The target was a cupin type-2 domain-containing protein, and the binder was a nanobody. The site ran across several of the target's strands and the loops beside them, taking in a small helical patch.

Target sequence: MEYEVVDTDSVAEIEMAGIDQFPAGHKQLTAALGLDETHVNVWRYESGDSTAFHAHREQEEVFYVLEGEFEVTLGDPEDPETRRIGPGSAYAAGPEVGHGHEYLGDDEGLVLAIGAPPVDDTFRDPETL

Starting nanobody: QVQLVESGGGSVQAGGSLRLSCAASGTTSPLGTMGWFRQAPGKEREGVAALRTGWDIAYYADSVKGRFTVSLDNAKNTVYLQMNSLKPEDTALYYCAAKEGSGFEVFYEKKYDYWGQGTQVTVSA

Computed backbone of the complex, before any changes:
């Protein structure tokens, strides 16, 4: 891709089904912009929704809150740090750092997520047997 | 070599139903993601529905949510697309696609390794 511009309002949302406690949907800016070196998504949350606690082997992730209040969980799954953040705040997790966040409202939450390198290296629980 | 064969396309009146099938052959190795894309005349190809097989998580374009259901028959290595309440806007060539990796970027076409030849769905008013 040389360059691309999109309006996120024109990007089709993808809805997920199958398990509880996941975001209501997302818009894949990675595909809309034709990115090769980063993953970029806007995640939408409804009441009770969360991005489950996980880590990546190699990928660094950044999350920027666009709308709503979130509780972020970071670090060691046995002794994590929690923080509340709202619109205009961001957090980042490097490789192998556990992280997740839960939407605290009853309306709509929006989070911009950016990851690089663009690898599928998620693991959800360092203690999984 | 992995091959994907679609079937079940055809013509139907608005409000009708069709079920598409996509049989995967040529490997016993699990495919991490299987999905459906469509291309209407004069439009770019778009993702419709996909399944991350190891996670049993289904993904739907907003335009088909509540009307389409994707599912997998592991024994037959076949993914299905049940299409209900069809609209003229659903008229398109429907492609099955698969990739070995499992990731949430399920509608990014560049990430798919295998593609079927497509099956036509035509919905008349």
């Amino acid at each position: 891709m040389e360059y691309e511009v999109v309006d996120t309002d024109s990007v089709a949302e993808i809805e997920m089904a199958g398990i509880d406690q996941f975001p209501a949907g997302h818009k894949q800016l990675t595909a809309a912009l034709g990115l090769d070196e980063t993953h970029v998504n806007v995640w939408r949350y409804e009441s009770g929704d969360s991005t489950a606690f996980h880590a990546h082997r190699e990928q660094e992730e950044v999350f920027y809150v666009l709308e709503g209040e979130f509780e972020v969980t970071l670090g060691d799954p046995e002794d994590p740090e929690t923080r509340r953040i709202g619109p205009g705040s961001a957090y980042a997790a490097g490789p192998e750092v556990g992280h997740g966040h839960e939407y605290l409202g009853d309306d709509e939450g929006l989070v911009l997520a950016i990851g690089a390198p663009p690898v599928d290296d998620t693991f959800r629980d360092p203690e999984t047997l | 070599q992995v091959q994907l064969v679609e079937s079940g396309g055809g013509s139907v009146q608005a409000g009708g139903s069709l079920r598409l099938s996509c049989a995967a052959s040529g490997t016993t190795s699990p495919l991490g993601t299987m999905g459906w894309f469509r291309q209407a005349p004069g439009k770019e190809r778009e993702g419709v529905a996909a399944l991350r097989t190891g996670w049993d998580i289904a993904y739907y374009a907003d335009s088909v949510k509540g009307r389409f259901t994707v599912s997998l028959d592991n024994a037959k290595n076949t993914v299905y697309l049940q299409m209900n309440s069809l609209k003229p806007e659903d008229t398109a060539l429907y492609y099955c696609a698969a990739k070995e990796g499992s990731g949430f970027e399920v509608f990014y076409e560049k990430k798919y390794d295998y593609w079927g030849q497509g099956t036509q769905v035509t919905v008349s008013a």

Nothing was tested at the bench, so the structures and binding effects here were all computed. Numbering runs sequentially along each chain, with no antibody scheme. Every swap was in the nanobody, and each variant was compared with the parent sequence, meaning the best design up to that point.

At the start, the nanobody's A58 and Y60 made backbone hydrogen bonds with the target's A17 and E15, so CDR2 and the framework after it lay along a target strand. CDR3 reached from the target's W43 over to D36.

The first variant was Y108F, in CDR3. The tyrosine had rested against the target's T30, A31 and G34 and hydrogen-bonded to the backbone of L35. For Y108F, predicted binding was far lower. No reliable complex emerged, and since only the hydroxyl was removed, its hydrogen bond was probably an anchor.

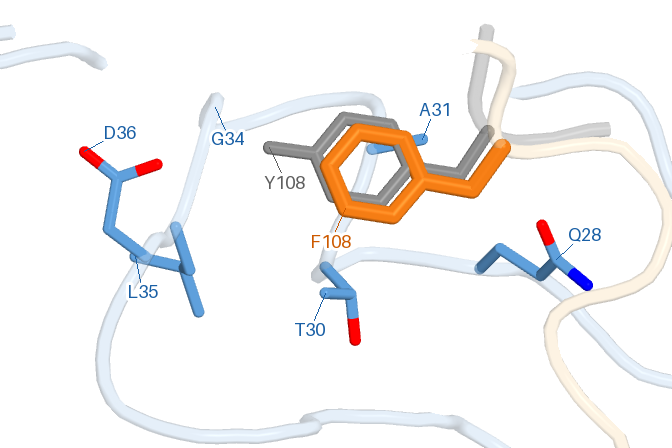
Y108F near the target's T30, A31, G34 and L35, with the old side chain gray, the new one orange and target residues blue. Here and below, any dashes link polar atoms that lie close in one sampled model; some don't hold up in repeat predictions, and the text doesn't count them.

E105T changed a CDR3 glutamate that hydrogen-bonded to the target's T30 and N41 and leaned on H39. As far as modelled binding went, it was highly detrimental. The nanobody could not be placed with confidence; threonine, shorter and uncharged, likely could not reach the same polar partners.

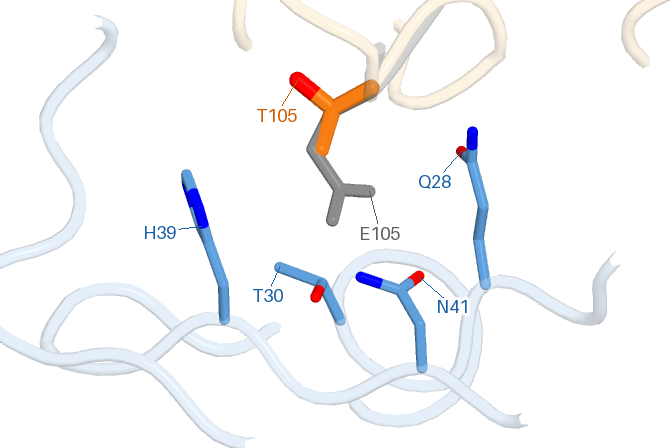
E105T laid onto the parent's pose, with the target's Q28, T30, H39 and N41.

Y108W put an indole where the tyrosine had met the target's T30, A31, G34 and L35. For predicted binding, this was very damaging, and the pose became uncertain. Tryptophan can donate a hydrogen bond, but its bulk and the placement of its donor may not have suited the spot.

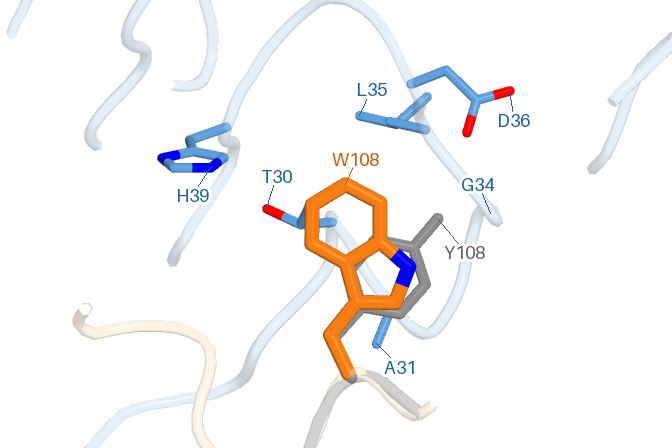
Y108W superimposed on the parent's pose, by the target's T30, A31, G34 and L35.

Y108P replaced that same ring and its bond to the target's L35. The computed effect, judged against the parent sequence, was a large reduction. No convincing pose remained. Proline offers neither reach nor a donor, and may also have distorted the loop.

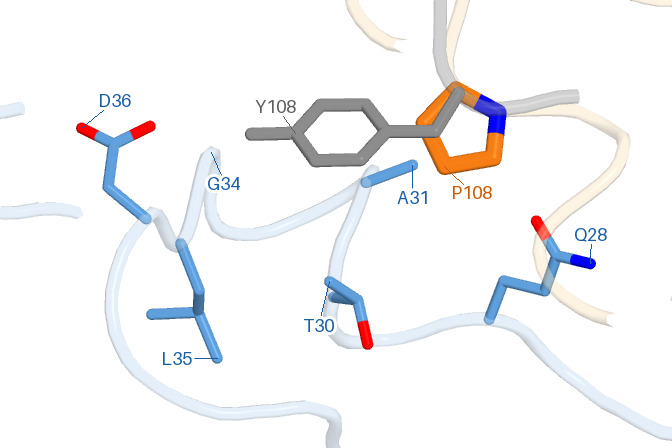
Y108P overlaid on the parent's pose, near the target's T30, A31, G34 and L35.

In A58G+F107W, the alanine had paired with the backbone of the target's A17, and the CDR3 phenylalanine had touched I14. In the predictions, the pair appeared to compromise binding severely. No dependable arrangement was found. Glycine might have loosened the strand pairing, or tryptophan might have crowded I14.

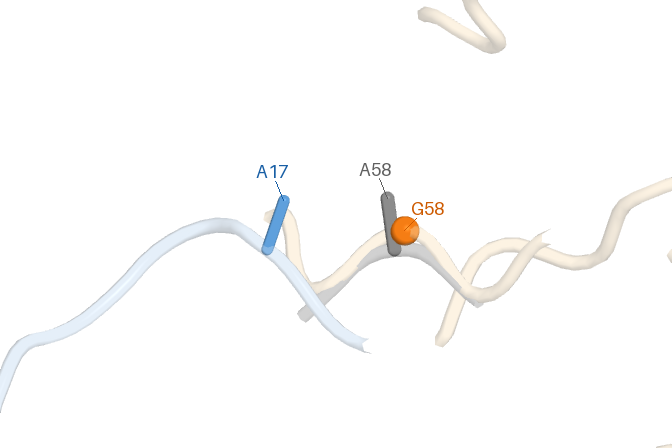
A58G laid onto the parent's pose, opposite the target's A17.

A58M+Y59L changed that strand-pairing alanine and its CDR2 neighbor, a tyrosine lying on the target's I14, M16 and H26. For this pair, predicted binding was higher, and it became the parent sequence. M58 kept the backbone bond to A17, while L59 held I14 and M16 but lost H26. In CDR3, F104 picked up the target's M16 and E105 gained a hydrogen bond to H39, though it also came near the like-charged D120. The interface may have settled more snugly, but neither swap could be credited alone.

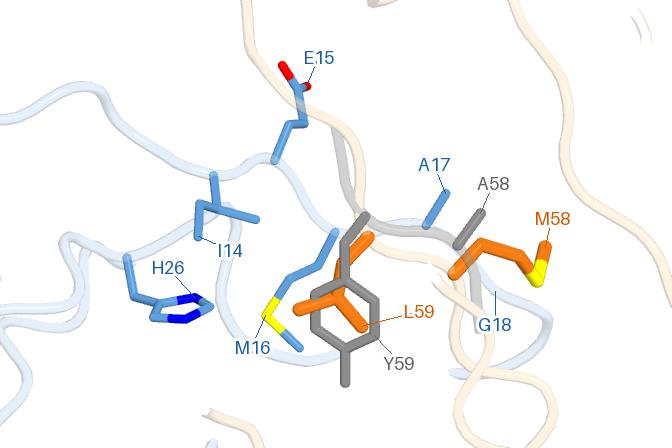
A58M+Y59L beside the target's I14, M16, A17 and H26.

L59F replaced the leucine sitting on the target's I14 and M16. As far as computed binding went, it was beneficial, and it was carried forward. Phenylalanine kept those contacts and recovered H26, while the nanobody's W55 now touched the target's F22. A flat, nonpolar ring probably covered this largely hydrophobic patch more fully than leucine.

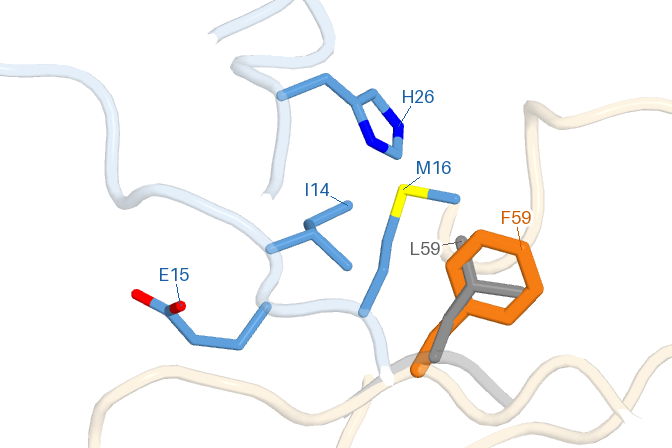
L59F with the target's I14, M16 and H26.

I57V+S102D changed a CDR2 isoleucine that by then lay against the target's F22, and a CDR3 serine that only grazed D120. For predicted binding, the pair was beneficial, and both swaps joined the parent sequence. V57 stayed on F22, D102 still hardly met D120, and the nanobody's W55 lost F22. These contacts did not explain the gain.

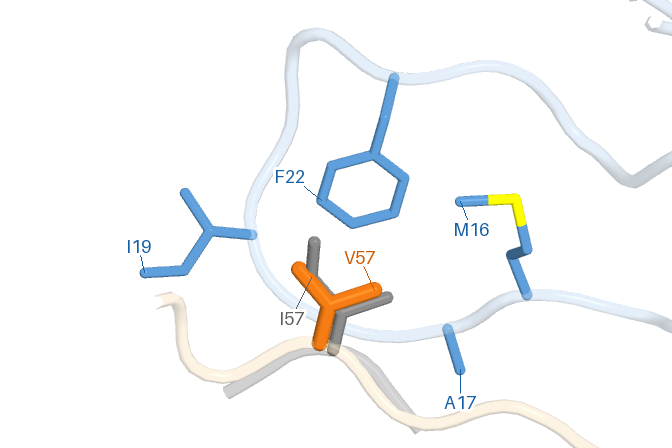
I57V near the target's M16, A17, I19 and F22.

Y108R replaced a tyrosine that now hydrogen-bonded to the backbones of both G34 and L35 on the target, while still covering T30, A31 and G34. The modelled effect, relative to the parent sequence, was a reduction. Arginine kept T30, A31 and the bond to L35 but lost G34, and the nanobody's E105 lost its bond to H39. A long, flexible donor seemingly did only part of the rigid phenol's job.

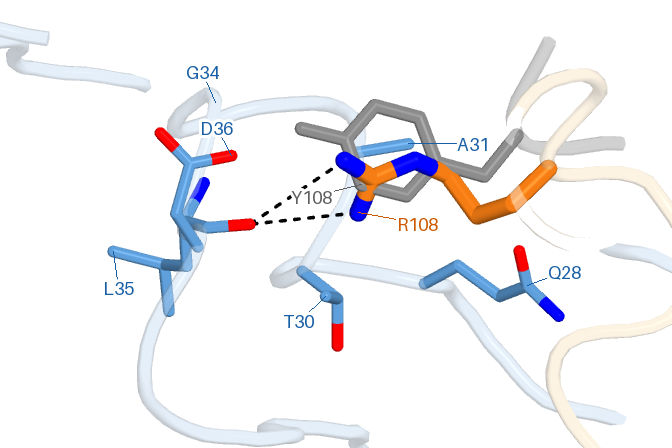
Y108R by the target's T30, A31, G34 and L35.

G103D+Y108H changed that tyrosine along with a CDR3 glycine whose backbone hydrogen-bonded to the target's D120. According to the modelling, the pair appeared to weaken binding greatly. H108 touched only A31. D103 pressed against D120 without the hydrogen bond, and the salt bridge from the nanobody's K99 to D120 disappeared. Both histidine's short reach and the meeting of acids were plausible causes.

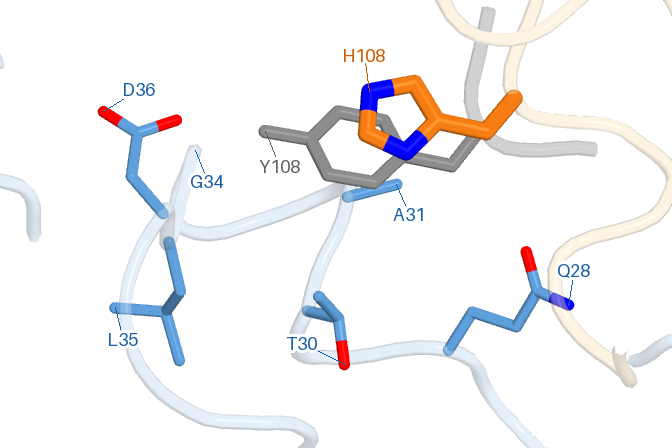
Y108H near the target's T30, A31, G34 and L35.

In G101D+E105W, the CDR3 glycine had scarcely brushed the target's D120, while the glutamate had lain against Q28, T30 and H39 and hydrogen-bonded to H39 and N41. For this variant, predicted binding was much lower, with no trustworthy pose. A bulky indole likely fitted that polar site poorly, though another acid near D120 could have contributed.

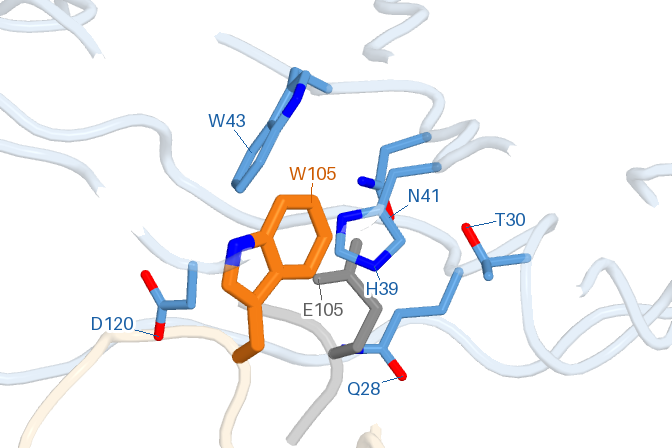
E105W among the target's Q28, T30, H39 and N41.

E105L+Y108Q replaced both the glutamate bonded to the target's H39 and N41 and the tyrosine bonded to G34 and L35. As far as expected binding went, this was strongly detrimental. The placement was again unresolved. Leucine's side chain cannot hydrogen-bond and glutamine lacks a ring, so both footholds may have gone together.

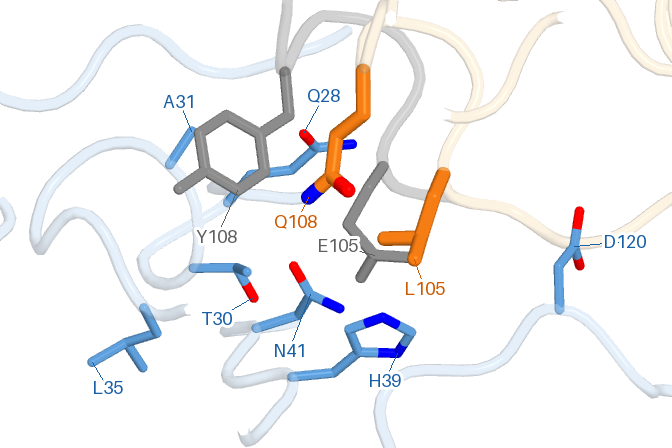
E105L+Y108Q with the target's T30, A31, L35, H39 and N41.

Y108F then came up on the updated parent sequence, removing the hydroxyl that bonded to the target's G34 and L35. For computed binding, it was detrimental. This time a pose survived, with the ring on T30 and A31, but the G34 contact and both backbone bonds were gone. That again suggested the ring alone was not enough.

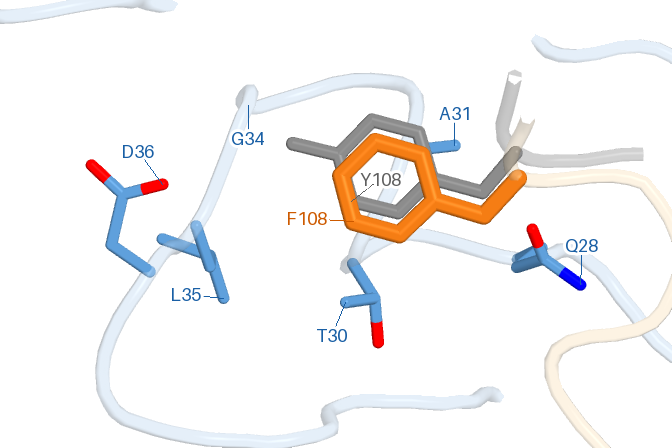
Y108F in the updated parent, by the target's T30, A31, G34 and L35.

M58A+K111D changed the methionine paired with the target's A17, plus a CDR3 lysine that lay on H39 and hydrogen-bonded to it and to the backbone of P118. The predicted effect against the parent sequence was a steep reduction. A58 kept the strand pairing, whereas D111 lost the lysine's contacts and sat near the target's acidic D120. The charge reversal looked the likelier cause, although it was not isolated.

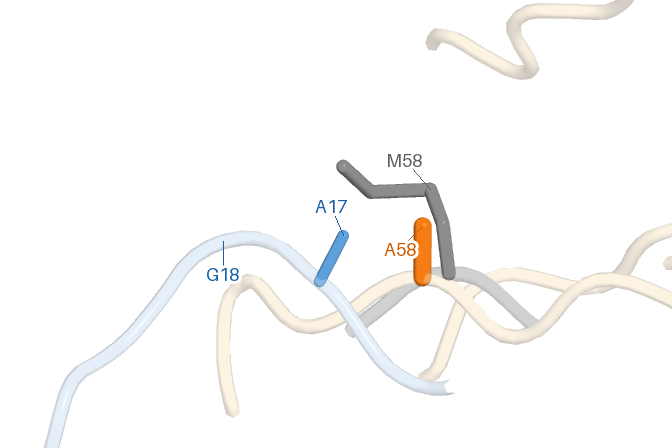
M58A opposite the target's A17 and G18.

F59M+F107Y changed the ring on the target's I14, M16 and H26, and the CDR3 ring on I14. In the predictions, the pair appeared to compromise binding badly. M59 lost H26, while Y107 kept I14 and gained a backbone hydrogen bond to Q28. The nanobody's G103 also lost its bond to D120. Poorer coverage of the patch and a shifted CDR3 might both have mattered, but the contacts only partly explained so large a drop.

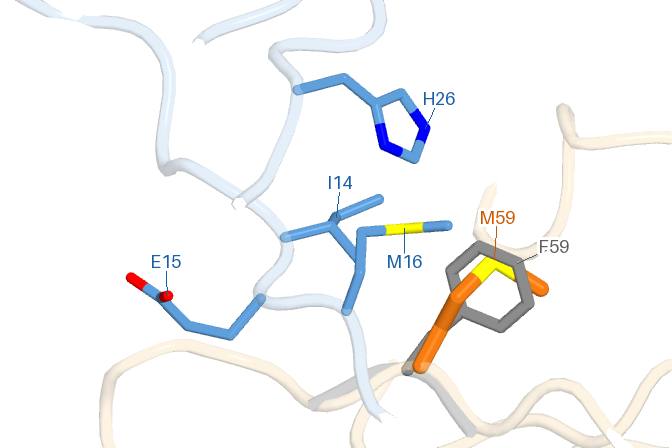
F59M with the target's I14, M16 and H26.

G103L+Y108H replaced the glycine bonded to the target's D120 and the tyrosine at G34 and L35. For this pair, modelled binding was far lower. L103 barely reached D120, H108 made no consistent contact, and the nanobody's K99 again lost its salt bridge. Position 103 may have had little room for a side chain, but both swaps there came with Y108H, so that stayed uncertain.

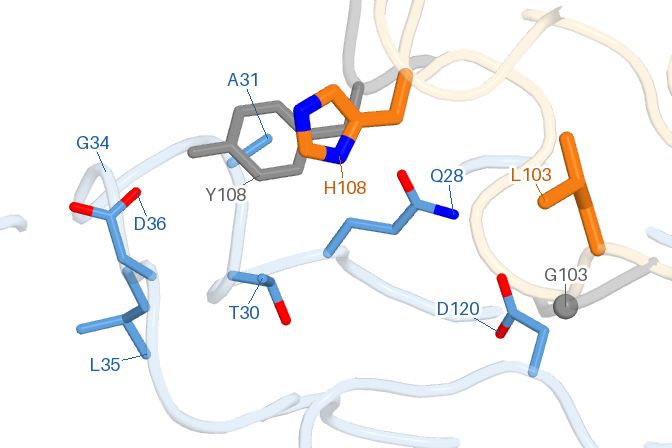
G103L+Y108H near the target's T30, A31, G34, L35 and D120.

F59A+G101W removed the ring spanning the target's I14, M16 and H26 and enlarged the glycine that skimmed D120. As far as predicted binding went, it was very harmful. A59 reached only M16, and W101 still hardly touched D120. The hydrophobic patch was probably left underfilled, and the tryptophan may also have disturbed CDR3.

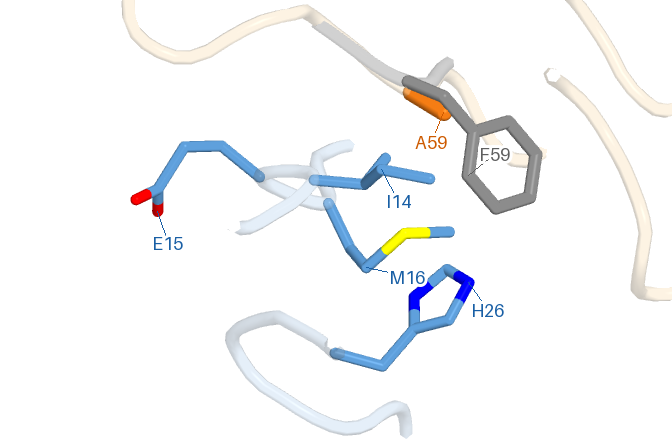
F59A beside the target's I14, M16 and H26.

D102H replaced an aspartate in only marginal contact with the target's D120. For computed binding, it was detrimental. Histidine's contact was just as faint, so the interface offered no explanation.

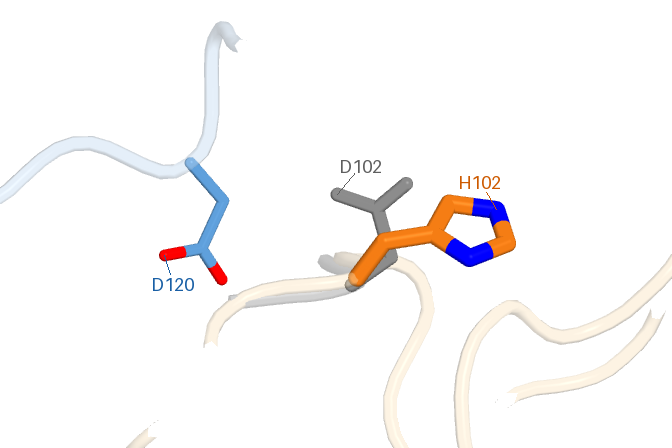
D102H next to the target's D120.

The best design overall therefore carried I57V+A58M+Y59F+S102D. It had a confidently modelled interface and far better predicted binding than the starting nanobody.

Final nanobody: QVQLVESGGGSVQAGGSLRLSCAASGTTSPLGTMGWFRQAPGKEREGVAALRTGWDVMFYADSVKGRFTVSLDNAKNTVYLQMNSLKPEDTALYYCAAKEGDGFEVFYEKKYDYWGQGTQVTVSA

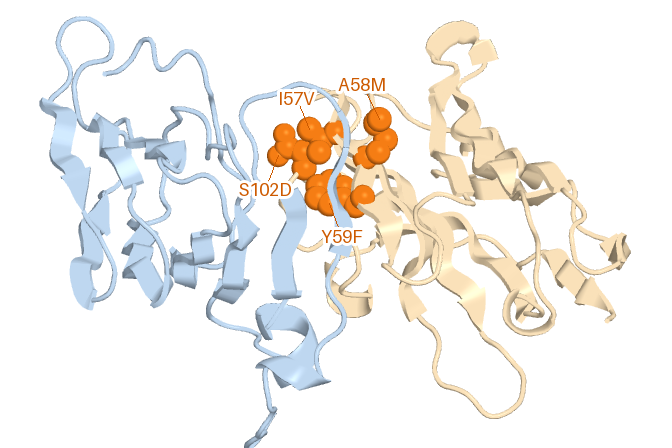
The final complex, with the target pale blue, the nanobody pale orange and the side chains that differ from the start as orange spheres.

For this target, the predictions favored a binder that paired its backbone at 58 and 60 with the target's A17 and E15, and set a hydrophobic side chain at 59 on I14, M16 and H26, where phenylalanine beat leucine. In CDR3 they favored tyrosine at 108, with a ring for T30 and A31 and a hydroxyl for the G34 and L35 backbone, and glutamate at 105 for H39 and N41. The best design also kept aromatic F104 on the target's M16 and W43, and F107 on I14. Its K65, K99 and K110 met the target's acidic E15, D120 and D36, and its K111 met H39 and P118. V57, M58 and D102 arrived in paired swaps, though aspartate at 102 did outperform histidine on its own.

The predictions argued most clearly against replacing Y108 or E105. On weaker evidence from paired swaps, they also argued against shrinking 59 to alanine, enlarging F107, adding side chains at G101 or G103, and putting an acid at 111.